Q: A phenylalanine on one strand of the target, a SnoaL-like domain protein from Alphaproteobacteria, meets two helices and a loop of a 94-residue minibinder.

The target sequence is: MQIPFNFTERASAAFNDRDLDALLGLMSEDFHFVDPMGETTGRAATRAREEALFAAFPDIRVEMSPVVWIARHLAMTAVFTGTFTGDFAIGGHLIPPSGAPFQFRFAGFFTFDDHHATREEVFYDRVALMQALGQGAG

The starting binder is: GRQDAVDAAVWADTVEELQAVADRVDREAAAGDPAYGDLSEDDVDVFIHVLMNIYVQFQMGLSPAIIADRLAPHLRRFGLDPDELRRGLEERQQ

Computed backbone of the complex, before any changes:
Amino acid sequence: MQIPFNFTERASAAFNDRDLDALLGLMSEDFHFVDPMGETTGRAATRAREEALFAAFPDIRVEMSPVVWIARHLAMTAVFTGTFTGDFAIGGHLIPPSGAPFQFRFAGFFTFDDHHATREEVFYDRVALMQALGQGAG
Amino acid sequence: GRQDAVDAAVWADTVEELQAVADRVDREAAAGDPAYGDLSEDDVDVFIHVLMNIYVQFQMGLSPAIIADRLAPHLRRFGLDPDELRRGLEERQQ
């Protein structure tokens, strides 16, 4: 089975519907995630990361936009939008809610095998993220 | 060679130009070009992934320092200098 070229549409829909089983089903069991805050391996860690987003931003939505597919790699940009109303567990920190609108743009790079996304690496300015969360320079 | 491909990715203005750089790397590696002759098929794939990162991260507005720092292990693996990438991206910004 091959991952269809509409991967970002399927992933966004699953996230926005809170269908984590569908979202994780697009990923390998040993799915590797990396961002400026650290890295994790496995579907359980990915589920926890998504659940932390839903806890902090109950109304969060994501729009993922493909930029380019080359071989087994997809580069995309994404925007989170929501309202920061719950505690946000990220990078070993627990950040109290600002109560304010949250909007944050980032780049993501997926690698695939024949059937699943096996790796995602996310890029953003960590200081900009902390500012968007209502924090001082991080 | 490898540095020429990185430079081309730095200066690409469109996805089509980036794809052309990646296609050229694939063709040269398949043809046994000395610049890529010691790289496995998987290594060439990782190198192309680096080119995609350079293009997309720069187009998204990440700073040359952030881009070069995050890609440094991959660049060094291919015998390339992260500081040269940083300087090239800084030059492009001007």

What kind of evidence describes this pair?

A: All structures and binding outcomes here are computed rather than measured.

Q: Binder Val56, in helix 3, rests against target Ala75 and Phe109. What does Val56→Trp do?

A: It is predicted to be severely damaging. No reliable bound arrangement emerges, perhaps because tryptophan is too bulky for the space.

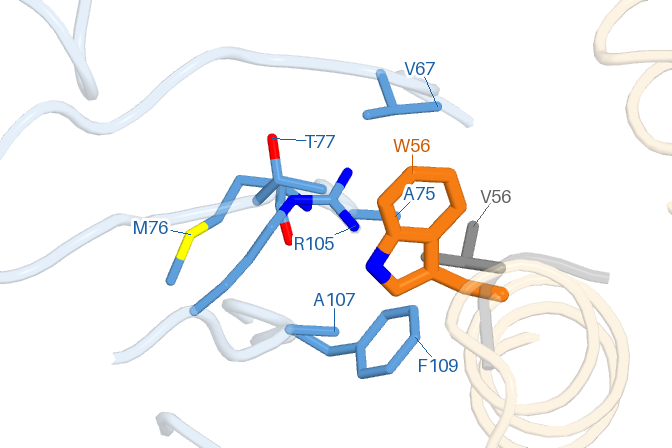
Val56→Trp is shown near target Ala75 and Phe109, with the old side chain gray, the new one orange and target residues blue. Here and below, any dashes link polar atoms that lie close in one sampled model; the discussion ignores those that don't recur across predictions.

Q: In the same helix, Met60 lies across target Thr77, Arg105, Phe106 and Ala107. What about Met60→Asp?

A: Computed binding goes down, and the binder's placement becomes uncertain. A short, charged side chain probably cannot replace methionine's broad nonpolar contact.

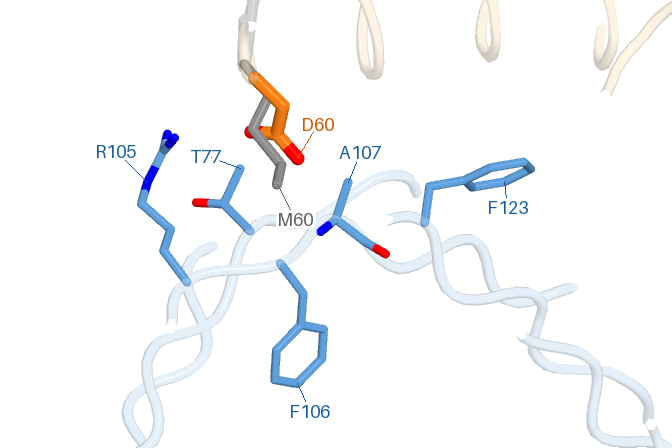
Met60→Asp is overlaid on the earlier design's pose, beside target Thr77, Arg105, Phe106 and Ala107.

Q: Ile66, in binder helix 4, touches target Asp125. How does Ile66→Lys fare?

A: The mutation is predicted to be harmful, leaving no dependable model of the complex. Opposite charges might be expected to attract, and the contacts do not explain the loss.

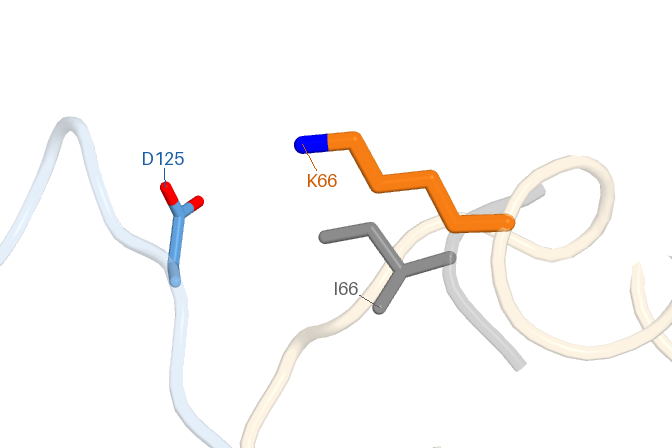
Ile66→Lys appears beside target Asp125.

Q: Gln57, in helix 3, meets target Phe109 and Phe123. And Gln57→Thr?

A: This is predicted to boost binding greatly, and the variant becomes the running best. Threonine keeps both contacts, while binder Arg70 gains a hydrogen bond to the target's Val122 backbone and binder Leu71 reaches Phe123. The shorter side chain may let helix 4 settle closer.

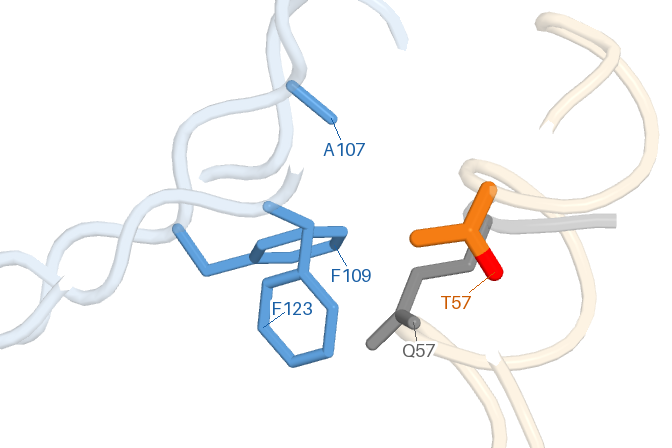
Gln57→Thr is drawn with target Ala107, Phe109 and Phe123.

Q: With Thr57 in place, what follows from Val15→Ala, where helix 2 touches target Val68?

A: It is computed to be unfavorable. Alanine still reaches Val68 but probably buries less nonpolar surface.

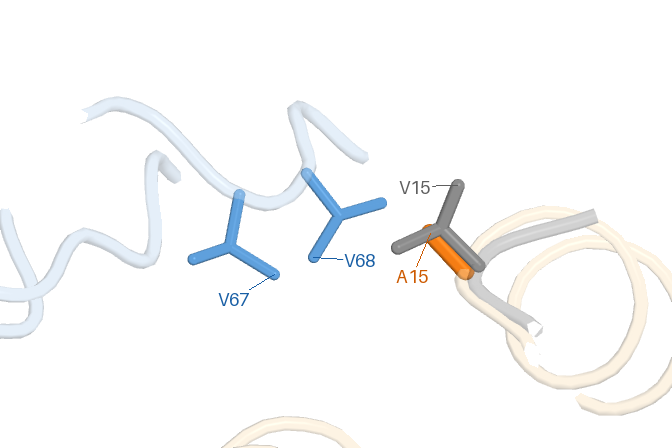
Val15→Ala sits near target Val67 and Val68.

Q: Binder Asn53, in helix 3, also lies against target Phe109 and Phe123. What does Asn53→Met do?

A: Computed binding goes up, so Met53 joins Thr57 in the running best. Methionine touches both rings and target Glu121, and binder His74 gains a hydrogen bond to that glutamate. A flexible, nonpolar chain likely suits the rings better than a short amide.

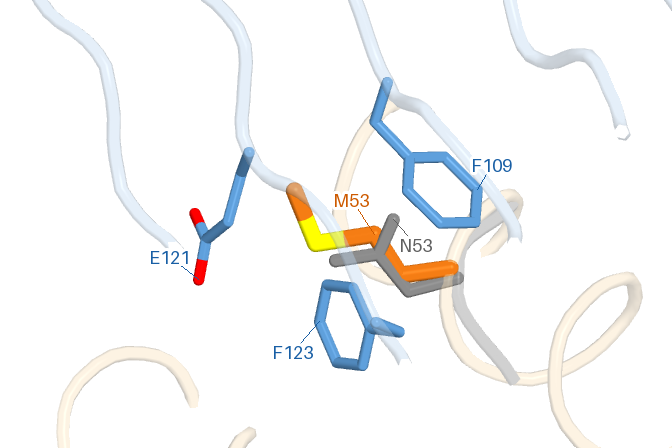
Asn53→Met is shown with target Phe109, Glu121 and Phe123.

Q: In helix 3, His49 touches target His73 and Phe109, while Met52 spans target Val68, Ile70, His73, Leu74 and Ala75. What about His49→Thr/Met52→Asn?

A: The pair is predicted to diminish binding sharply. Thr49 keeps its partners, but Asn52 retains only Val68, and binder Gln19 and Ala22 leave Ile70. Lost nonpolar packing is a plausible cause, though neither mutation is isolated.

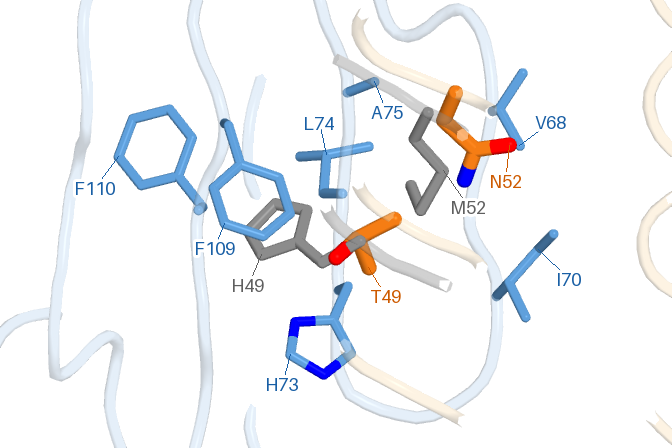
His49→Thr/Met52→Asn appears with target Val68, Ile70, His73 and Phe109.

Q: Binder Met53 contacts target Phe109, Glu121 and Phe123, and binder Ile66 contacts Asp125. How does Met53→Tyr/Ile66→His compare?

A: Computed binding goes far down. Tyr53 keeps those neighbors and hydrogen-bonds to Glu121, while His66 only grazes Asp125. Crowding by the tyrosine or looser packing at 66 could outweigh the new bond.

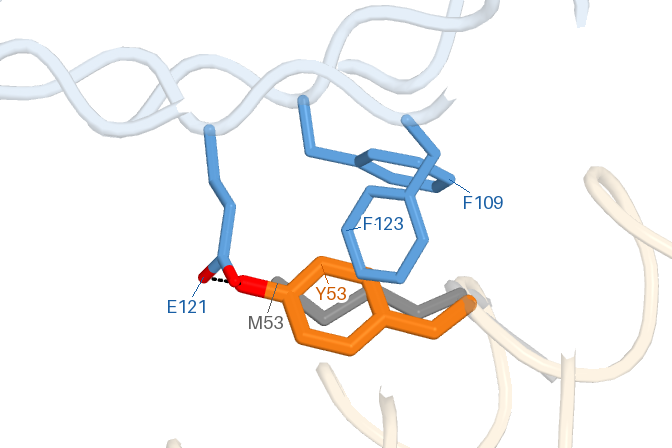
Met53→Tyr is drawn among target Phe109, Glu121 and Phe123.

Q: Arg70, in helix 4, touches target Asp35, Pro36 and Phe123, forms a salt bridge with Glu121 and bonds to the Val122 backbone. What happens in Met53→Phe/Arg70→Asn?

A: This variant is computed to be highly unfavorable. Phe53 touches both target rings but not Glu121, and Asn70 keeps only Phe123. Losing arginine's polar bonds may matter, but the two effects cannot be separated.

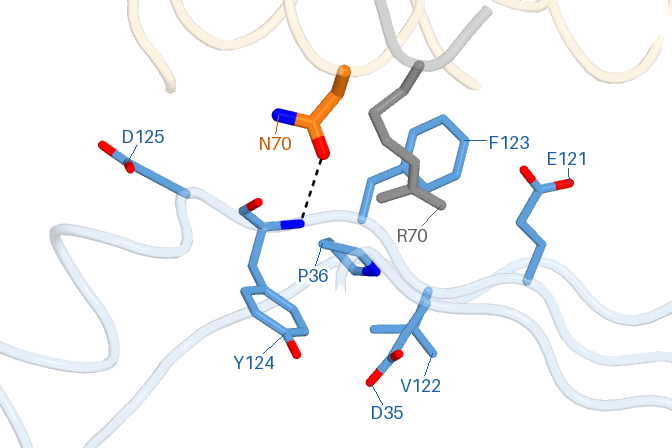
Arg70→Asn is shown near target Glu121, Val122 and Phe123.

Q: Binder Val56 now touches target Val67 and Phe109. What if it changes along with that arginine, as Val56→Met/Arg70→Trp?

A: Together they are predicted to be very harmful. Met56 adds target Ala75, and Trp70 lies against target Val34, Asp35, Pro36 and Phe123. The added packing may not repay the lost salt bridge and backbone bond, or Met56 may fit poorly.

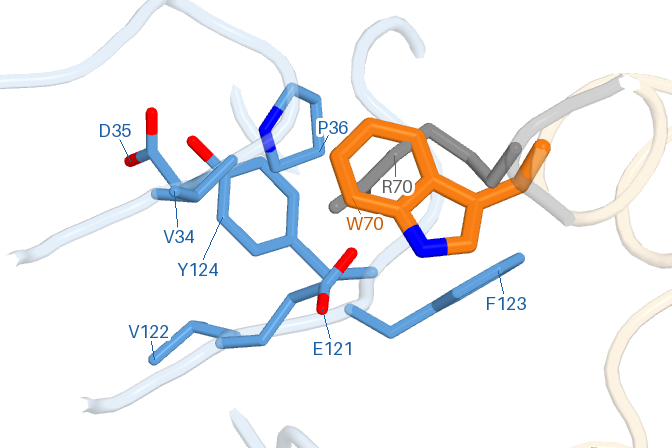
Arg70→Trp appears with target Val34, Asp35, Pro36 and Phe123.

Q: Leu18, in helix 2, just brushes target Val68, and binder Ile66 still meets Asp125. What of Leu18→Phe/Ile66→Val?

A: The pair is predicted to be tolerated, with no clear gain, and is not kept. Phe18 reaches target Ile70 as binder Ala22 loses it, and Val66 retains Asp125, suggesting an even trade.

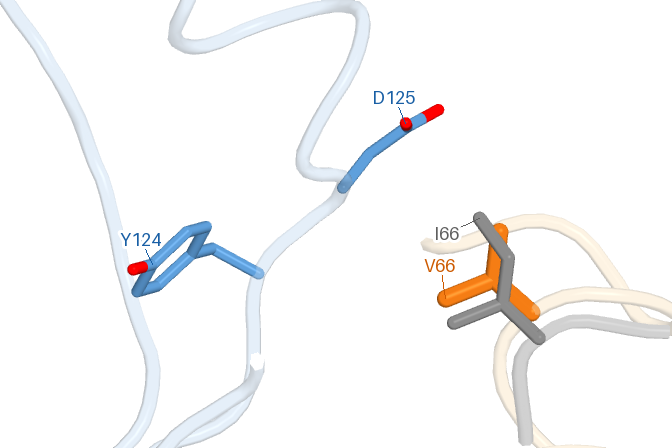
Ile66→Val sits beside target Tyr124 and Asp125.

Q: And Met53→Trp alone, against target Phe109, Glu121 and Phe123?

A: It is predicted to be strongly damaging. Tryptophan keeps those neighbors, but binder His74 loses its bond to Glu121 and binder Ile48 leaves target Ile70. A bulky ring probably disturbs the surrounding fit, consistent with the tyrosine and phenylalanine variants.

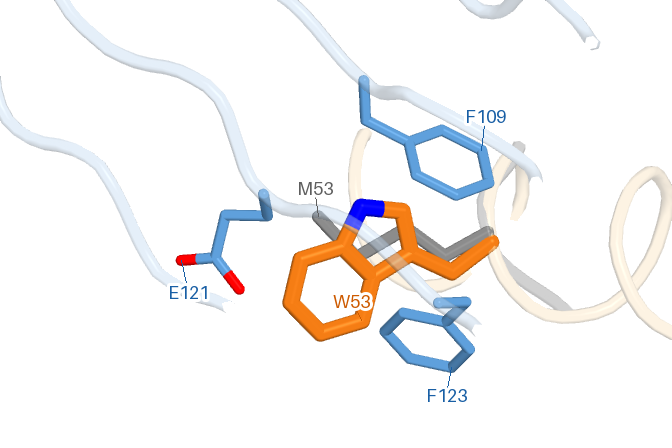
Met53→Trp is shown with target Phe109, Glu121 and Phe123.

Q: What does His49→Tyr do, next to target His73 and Phe109?

A: Computed binding stays about level, and the running best stands. Tyrosine keeps both contacts and hydrogen-bonds to the Phe109 backbone, but binder Arg70 loses its salt bridge, possibly canceling the gain.

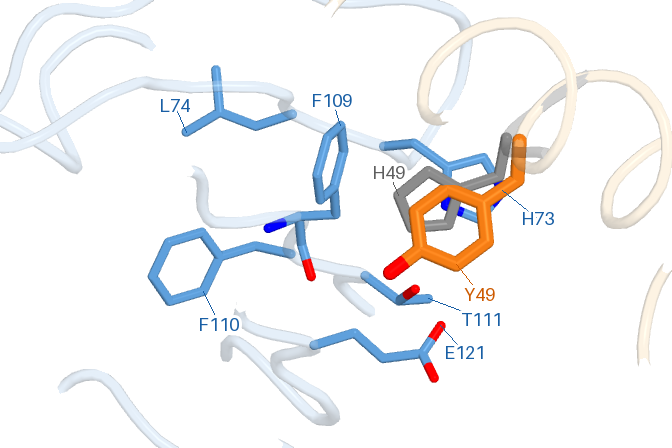
His49→Tyr appears near target His73, Phe109 and Glu121.

Q: How about Ile66→Asn, at the contact with target Asp125?

A: It is predicted to be harmless, though it is not carried forward. Asparagine instead hydrogen-bonds to the target's Tyr124 backbone, which may compensate for the lost packing.

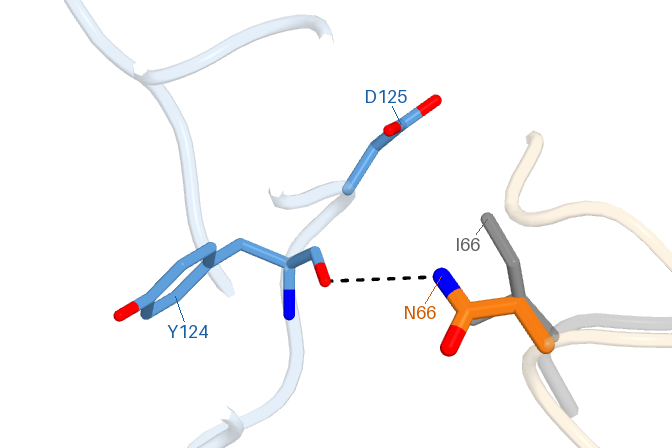
Ile66→Asn is drawn with target Tyr124 and Asp125.

Q: Binder Met53 borders target Glu121 as well as the two rings. What about Met53→Lys?

A: Predicted binding is essentially unchanged, so methionine stays. Lysine touches both rings and forms a salt bridge with Glu121, while binder His74 loses its bond there. Its long, flexible chain likely mimics methionine.

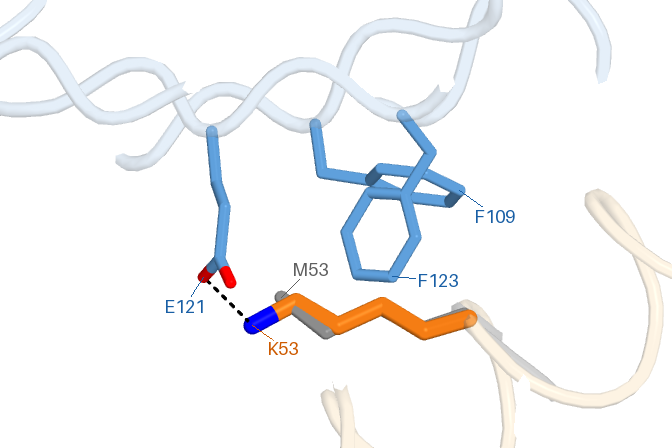
Met53→Lys sits among target Phe109, Glu121 and Phe123.

Q: Pro34, in a binder loop, has no lasting target contact, while His49 meets target His73 and Phe109. How does Pro34→Asp/His49→Leu fare?

A: The pair is computed to be neutral and is not kept. Asp34 also lacks a steady partner, and Leu49 adds target Ile70. Binder Asp42 gains a salt bridge with target Arg72, but helix 2 loses contacts with Val68 and Ile70, perhaps offsetting the gains.

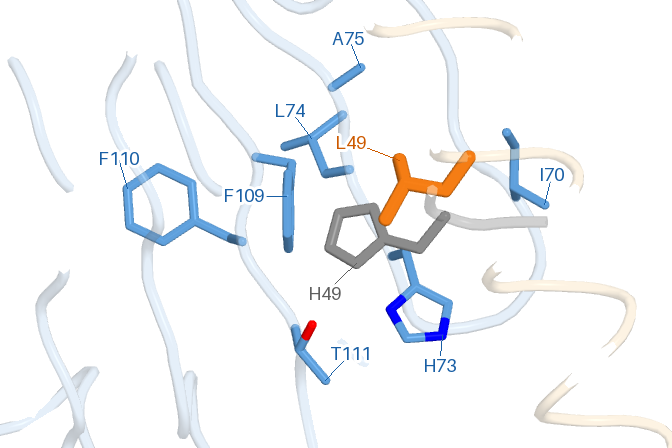
His49→Leu is shown with target Ile70, His73 and Phe109.

Q: His74, in binder helix 4, hydrogen-bonds to target Glu121. What does His49→Leu/His74→Arg do?

A: This variant is predicted to be advantageous and becomes the running best. Leu49 keeps target His73 and Phe109, and Arg74 forms a salt bridge with Glu121 despite lying near the target's positive Arg119. Binder Asp45 also gains a side-chain hydrogen bond to His73. The salt bridge may explain the improvement, but neither mutation appears alone.

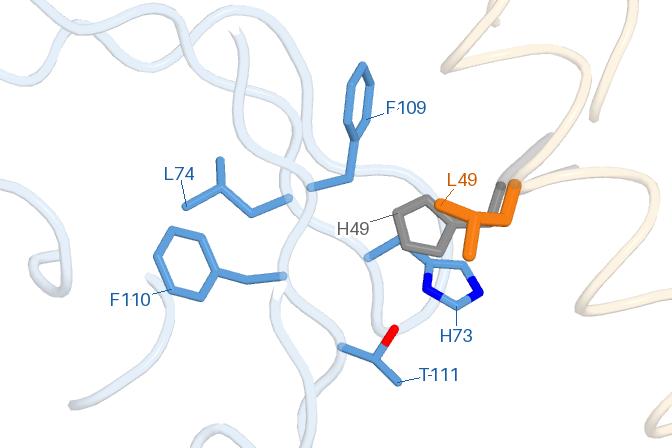
His49→Leu appears beside target His73, Phe109 and Thr111.

Q: Which design comes out best overall?

A: The one carrying His49→Leu/Asn53→Met/Gln57→Thr/His74→Arg, with computed binding far above the start and a confidently modelled interface.

Its sequence is: GRQDAVDAAVWADTVEELQAVADRVDREAAAGDPAYGDLSEDDVDVFILVLMMIYVTFQMGLSPAIIADRLAPRLRRFGLDPDELRRGLEERQQ

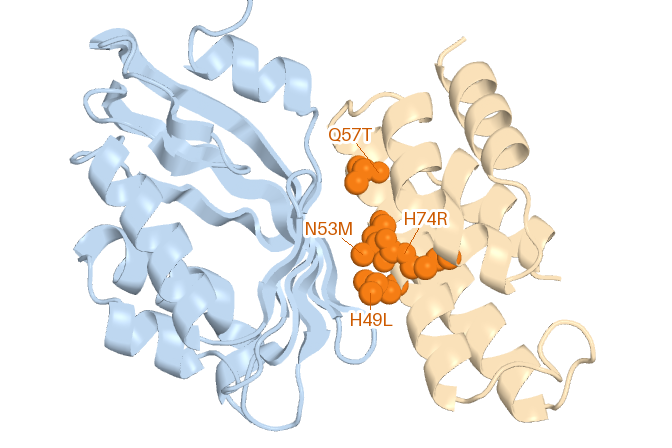
The whole final complex shows the target in pale blue, the binder in pale orange and side chains that differ from the start as orange spheres.

Q: What does this target want from a binder?

A: The predictions favor covering target Phe109 and Phe123 with a compact threonine at binder position 57 and a long, flexible chain at 53, either methionine or lysine. They favor keeping Val56 small and the methionines at 52 and 60 spread over the neighboring strands. In the best model, arginines at 70 and 74 pair with target Glu121, and helix 2 offers nonpolar contact to target Val68 and Ile70.

Binder positions 49 and 66 allow more variety, including tyrosine at 49 and asparagine at 66. The predictions disfavor tryptophan at 53 or 56, aspartate at 60, lysine at 66 and alanine at 15. On the weaker evidence of paired mutations, they also argue against other aromatic rings at 53 and against replacing Met52 or Arg70.